# Shaping a minibinder against a DUF306 domain-containing protein

Let's begin with a methionine. It sits on a loop just beyond a strand of our target, a DUF306 domain-containing protein, and offers a flexible, oily side chain in a neighborhood of arginines and cysteines.

Here is the target sequence: MKKIVALVALSMLMAGCVSNGKVSVNRDQLQHHRFVLESVNGKPVAAGKNAPELSFGEKMTVSGRMCNRFSGQGKLSDGELKVKDMAMTRMMCADPQLNELDHTISAMLKQGAQVDLTANQLTLATAEQTLMFRLADLVH

And here is our starting minibinder, 81 residues long: SRLIYEPLFIDNYEDDGITAIITGYKVREDDAPEDDYNIAFYLNPRDKDGNIIEPVQINENEELHEKLFDRAVEVYKEVMQ

Backbone model:
């Protein structure tokens, strides 16, 4: 599909080129913004009122919710975002994708994810996973 | 390897008739360095009639989930000072 191929190519180019030829995302572009998850590895996530989200706060605190709520102290360096010792609630959602996303986001942020921000779209990517979010609003 | 749970706090929460016993733990694998851990919060809320609010009900009530999480974070920060 042309759309799927274009999205994959764009994601690969941004992930592959971010560290070498592009100005890295800085914290001012992320802080005080809330992003809503739109796709996982190129597959759209079902829309709903309680869509998974990711926010960045003062001093690069990282917070969000897939199934469970989480937060931690982010460190952004050369376009890579890491969060160590993340705190998360321990509950189960009926939707197994949300339960899986708790593990995905925790692993990505512990490992370190490449961050790219294009217009209103935030991408977190590792070798194994790509999450794409849409800017929803400003937060404090 | 297996998980080690180190208790950090127990907090008795009450707001607008909702009560909760919130607990926090450090969680690490027994073969990981002591500084390689995550934090787990267990919420355990009850409504104003004393009935257990089940996990799926908490997740469908974002306002309640956020309030309980924010309290857990607040207590955690105080303990870790």
């Amino acid at each position: 599909m042309k759309k799927i191929v274009a999205l994959v190519a764009l994601s690969m180019l941004m992930a592959g080129c971010v560290s070498n030829g592009k100005v890295s995302v800085n914290r001012d572009q992320l802080q005080h913004h809330r992003f809503v998850l739109e796709s996982v590895n190129g597959k759209p996530v079902a829309a709903g009122k309680n869509a998974p989200e990711l926010s960045f706060g003062e001093k690069m605190t990282v917070s969000g919710r897939m199934c469970n709520r989480f937060s931690g102290q982010g460190k952004l360096s050369d376009g890579e975002l890491k969060v160590k010792d993340m705190a998360m609630t321990r509950m189960m959602c009926a939707d197994p994708q949300l339960n899986e996303l708790d593990h995905t986001i925790s692993a990505m942020l512990k490992q370190g994810a490449q961050v790219d921000l294009t217009a209103n779209q935030l991408t977190l990517a590792t070798a194994e996973q790509t999450l794409m979010f849409r800017l929803a609003d400003l937060v404090h | 390897s297996r998980l080690i749970y180190e208790p950090l706090f127990i907090d008795n929460y009450e707001d607008d008739g909702i009560t909760a016993i919130i607990t926090g733990y450090k969680v690490r694998e027994d073969d990981a360095p002591e500084d390689d851990y995550n934090i787990a919060f267990y919420l355990n809320p009850r409504d104003k009639d004393g009935n257990i609010i089940e996990p799926v009900q908490i997740n469908e009530n974002e306002e309640l989930h956020e309030k309980l999480f924010d309290r857990a974070v607040e207590v955690y920060k105080e303990v870790m000072q």

Every structure here is computed, and every verdict on binding is a prediction drawn from a modeled interface rather than a measurement.

That methionine is target M91, and both binder helices reach it. Beside it, binder strand 3 forms backbone hydrogen bonds with target M86, M88 and R90. Watch the letters: R65 and R69 belong to the target, H65 and F69 to the binder. Each mutant is built from and compared with the best design so far, which we call the parent sequence.

## I58W and F69I

If I58W and F69I are introduced, binding is predicted to weaken sharply. In the parent sequence, I58 on helix 1 touches target M91, while F69 on helix 2 rests against target R69, F70, S71 and T89. The mutant has no reliable placement. Crowding by tryptophan or loss of the phenyl ring could be responsible.

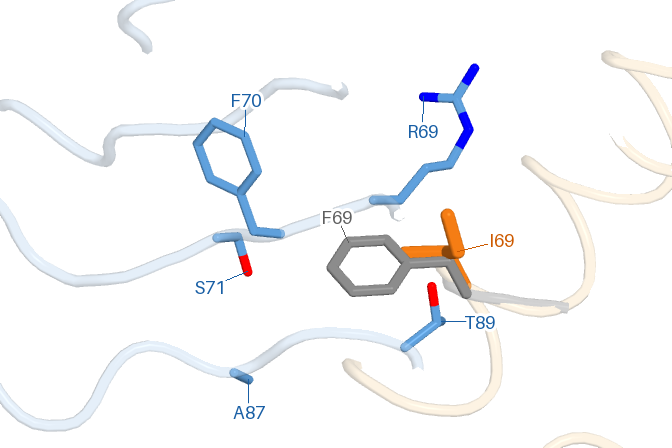
F69I overlaid on the parent's pose, with the old side chain gray, the new one orange, and target R69, F70, S71 and T89 blue. Each close-up shows one of several predicted models, with close polar atoms joined by dashes; the text follows the consensus of the predictions, so the two can differ.

## E62D

E62D is predicted to be a strongly affinity-reducing change. E62, on helix 2, touches target N50 and forms a salt bridge with target R65. Aspartate keeps the charge with one carbon less reach. No trustworthy complex emerges, so the contacts cannot tell us why this parent sequence is so sensitive.

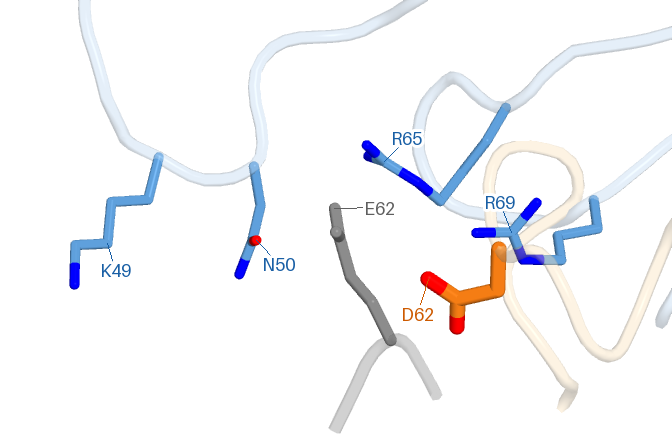
E62D overlaid on the parent's pose, near target N50, R65 and R69.

## D35E

Here we examine D35E, and predicted binding is essentially unaffected. This loop aspartate only grazes target K84 and D85, and glutamate finds no lasting partner, so there seems little to gain or lose. We keep the parent sequence.

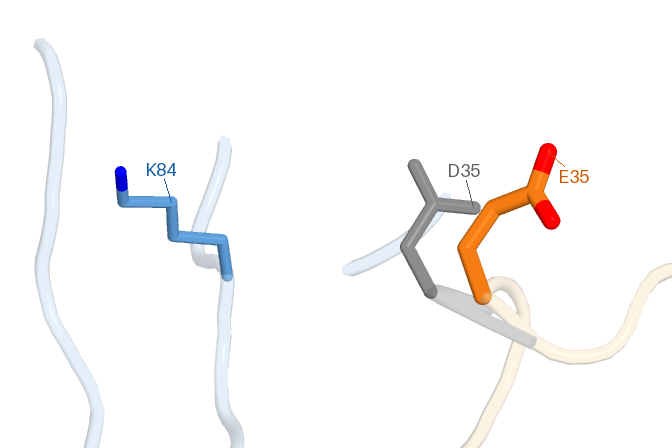
D35E beside target K84.

## E62H and F69V

The mutant with E62H and F69V is predicted to perform far worse than the parent sequence. On helix 2, histidine removes the negative charge facing target R65, and valine offers much less surface to the patch around target F70. Either could explain why the binder cannot be confidently placed.

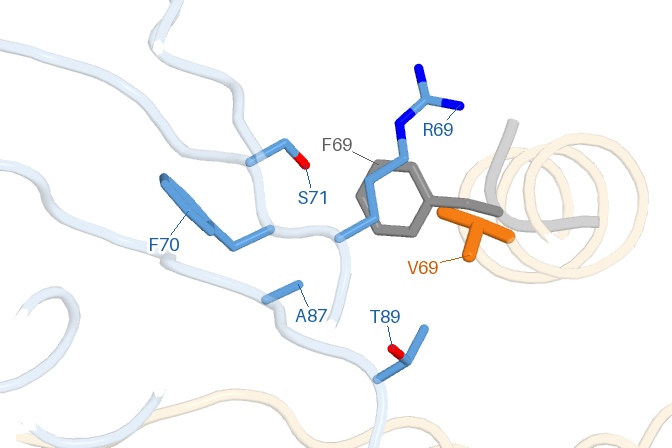
F69V with target R69, F70, S71 and T89.

## H65E

With H65E, predicted binding weakens. The helix 2 histidine nestles against target N68, R69 and M91 and hydrogen-bonds to T89. Glutamate keeps only target R69, now with a salt bridge. Elsewhere, binder E62 loses target N50, binder E66 loses target R69, and binder Y37 trades packing for a hydrogen bond to target D85. The new charge pair apparently cannot replace the histidine's fit.

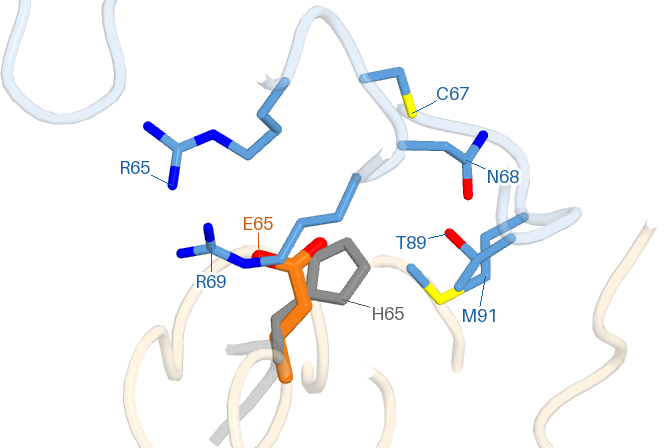
H65E among target N68, R69, T89 and M91.

## F41L and E66L

If we introduce F41L and E66L, binding is expected to improve greatly. On strand 3, L41 preserves the backbone bonds to target M88 and R90, while its packing shifts from target A87 and T89 to M88 and T89. On helix 2, L66 lies against target R69 as glutamate did, perhaps suiting the arginine's hydrocarbon stem. Binder N38 also gains contact with target M86. We cannot divide the credit, and both edits enter the parent sequence.

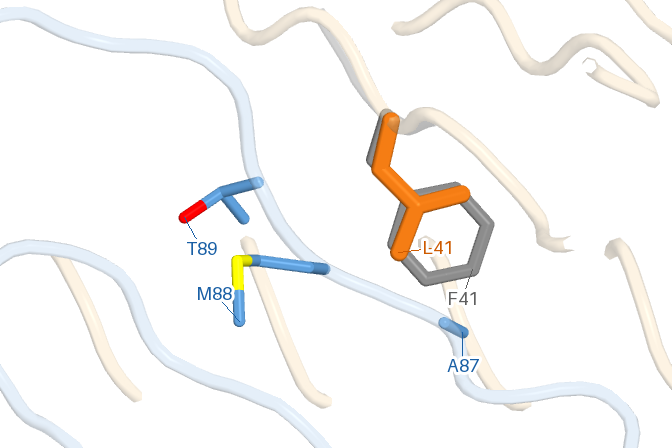
F41L against target A87, M88 and T89.

## N59L

Now we examine N59L, and predicted binding is enhanced. The helix 1 asparagine touches only target C93, whereas leucine reaches target C67, M91 and C93. A nonpolar side chain plausibly suits this sulfur-rich patch better than an amide. Although binder N38 loosens from target M86, we carry L59 forward.

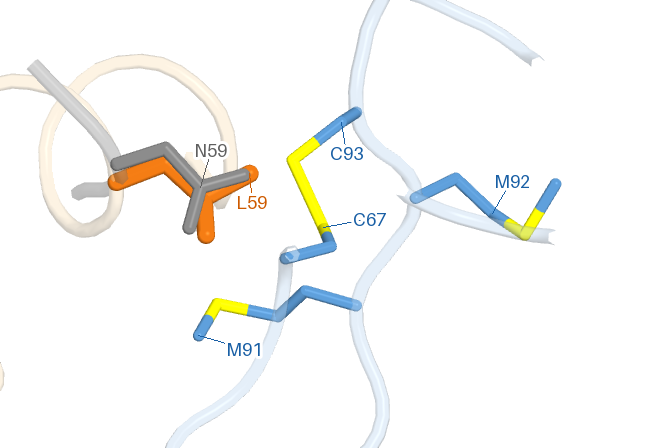
N59L beside target C67, M91 and C93.

## H65D

H65D is computed to reduce affinity severely. The histidine's contacts around target T89 and M91 give way to a model with no dependable arrangement. Both acids have now fared poorly here, suggesting that this spot favors the ring's shape and hydrogen bonding over negative charge.

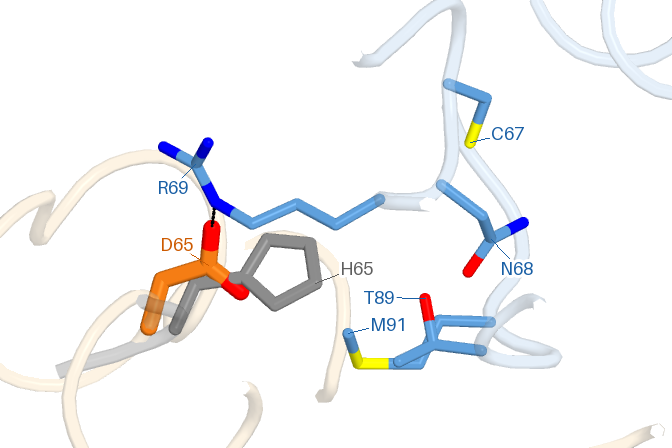
H65D with target N68, R69, T89 and M91.

## P55Y

The P55Y mutant is predicted to perform on par with the parent sequence. Proline and tyrosine both lean on target M91 from helix 1, and the larger ring finds no additional partner. Proline stays.

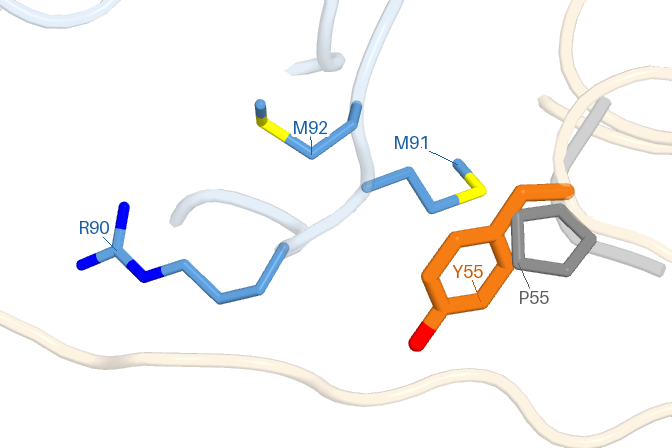
P55Y near target R90, M91 and M92.

## Y37R and L43Y

With Y37R and L43Y, predicted binding holds steady. Binder loop position 37 exchanges packing against target D85 for a salt bridge, and on strand 3, Y43 adds target M91 to the existing T89 contact. Binder I39 and M80 also reach target D85.

However, target R90 loses its contact with binder A40 and its backbone bond to binder L41, and binder H65 leaves target N68. Gains and losses seem to cancel, and neither edit is kept.

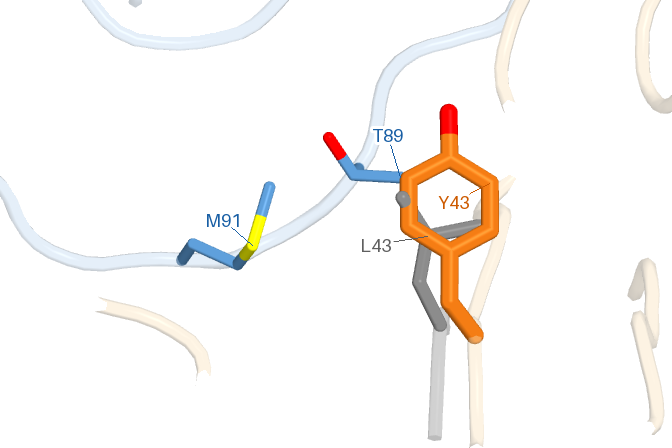
L43Y against target T89 and M91.

## I39S and I58V

If I39S and I58V are introduced, predicted binding falls steeply. On strand 3, I39 pairs with the backbone of target M86 and M88 and covers A87, while I58 on helix 1 meets target M91. Neither replacement stays in contact with the target. Serine can still make backbone bonds, so lost nonpolar bulk or a less stable strand may be the cause, though we cannot separate the edits.

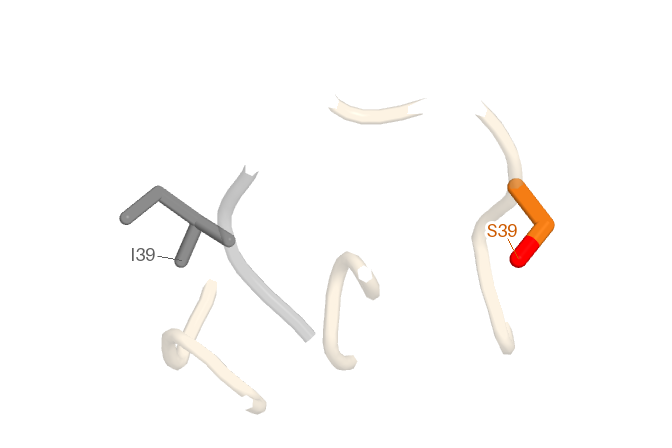
I39S with the old binder overlaid on the new pose, and no target residue close enough to draw.

## L59I and E62D

Together, L59I and E62D are predicted to be affinity-neutral. Isoleucine keeps target M91 and C93 but loses C67. In this parent sequence, E62 forms salt bridges with both target R65 and R69. Aspartate retains them, while giving up packing against target N50 and R65.

Recall how costly E62D is in the starting design: its effect evidently depends on the surrounding sequence. We carry neither edit forward from this mutant.

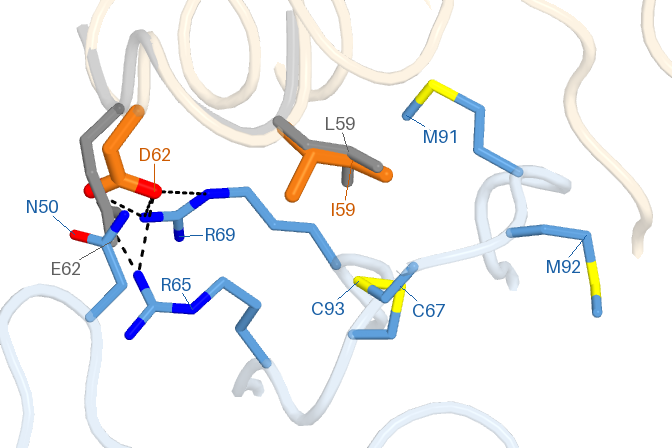
L59I and E62D with target N50, R65, C67, R69, M91 and C93.

## N38S and L41G

Here we examine N38S and L41G, and predicted binding is greatly diminished. Both sit on strand 3. N38 only skims target M86, S106 and K110, but L41 now covers target A87, M88 and T89 besides pairing with the backbone. The mutant has no convincing docked position. Glycine's flexibility and missing side chain make it the likelier cause, though it is not tested alone.

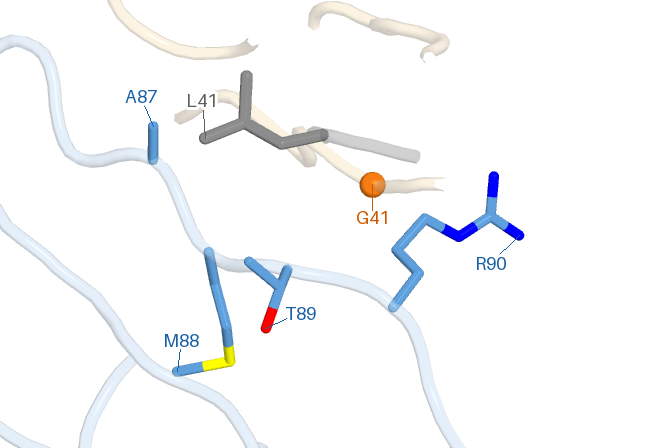
L41G beside target A87, M88, T89 and R90.

## F69S

The F69S mutant is predicted to perform far worse than the parent sequence. A small hydroxyl side chain replaces the ring spanning target R69, F70, S71 and T89, and the binder's placement becomes uncertain. This edit stands alone, and it agrees with the isoleucine and valine mutants in suggesting that the patch needs a broad nonpolar face.

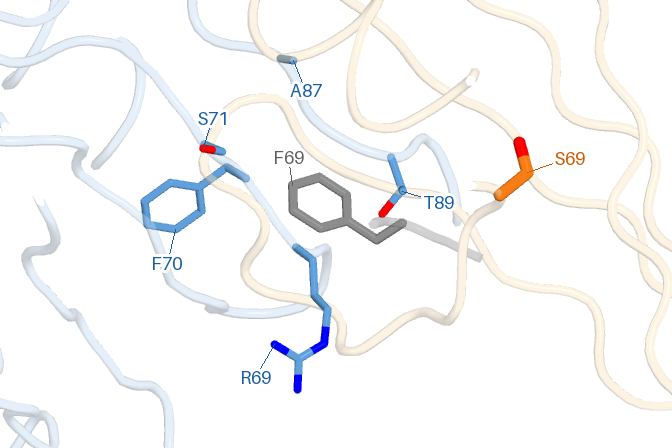
F69S overlaid on the parent's pose, near target R69, F70, S71 and T89.

## L41P and L66R

With L41P and L66R, predicted binding weakens drastically. Proline lacks the amide hydrogen used in strand pairing, just where L41 bonds to target M88 and R90. Arginine brings positive charge where L66 touches target R69. Either could be disruptive, and we have no credible complex to inspect.

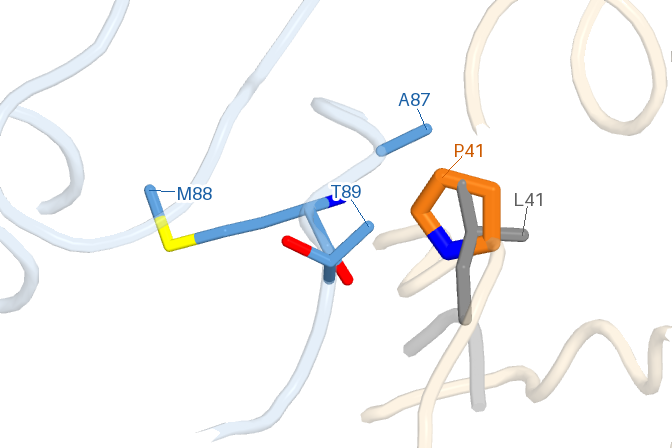
L41P overlaid on the parent's pose, beside target A87, M88 and T89.

## V56L and E62D

If V56L and E62D are introduced, binding is predicted to improve. On helix 1, V56 has no consistent partner, but the longer leucine reaches target C93. D62 again keeps the salt bridges to target R65 and R69 while shedding glutamate's packing, and binder N38 regains target M86. The added nonpolar contact is a tempting explanation, but V56L is never isolated. We keep both edits.

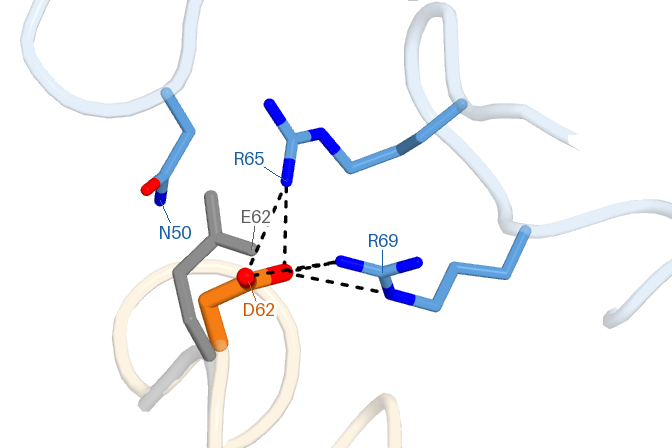
E62D with target N50, R65 and R69.

## F41L, V56L, N59L, E62D and E66L together

These edits give our best design, predicted to bind far better than the start, with a confidently modeled interface.

Here is its sequence: SRLIYEPLFIDNYEDDGITAIITGYKVREDDAPEDDYNIALYLNPRDKDGNIIEPLQILENDELHLKLFDRAVEVYKEVMQ

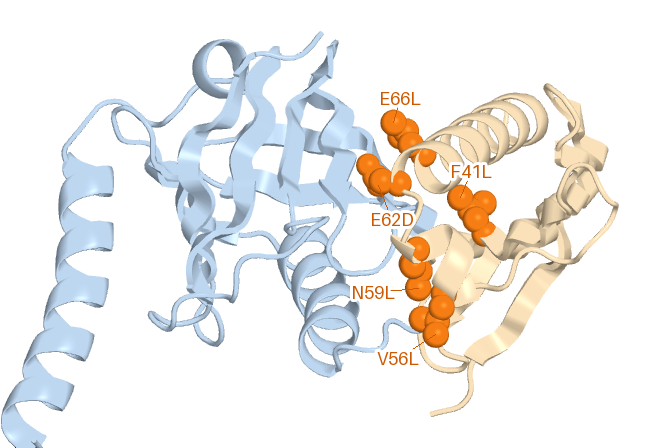
The whole final complex, with the target pale blue, the binder pale orange, and side chains that differ from the start as orange spheres.

So what does this target want? The predictions favor a binder strand paired with target M86, M88 and R90, carrying nonpolar side chains such as I39 and L41. They favor aliphatic residues at binder positions 56, 58 and 59, around target C67, M91 and C93. On helix 2, they favor histidine at 65, leucine at 66, phenylalanine at 69, and an acid at 62 facing the target's arginines, with aspartate tolerated only in some backgrounds.

They argue against acids at binder position 65 and smaller residues at 69. Less certainly, since these come paired with other edits, they also argue against serine at 39 and glycine or proline at 41.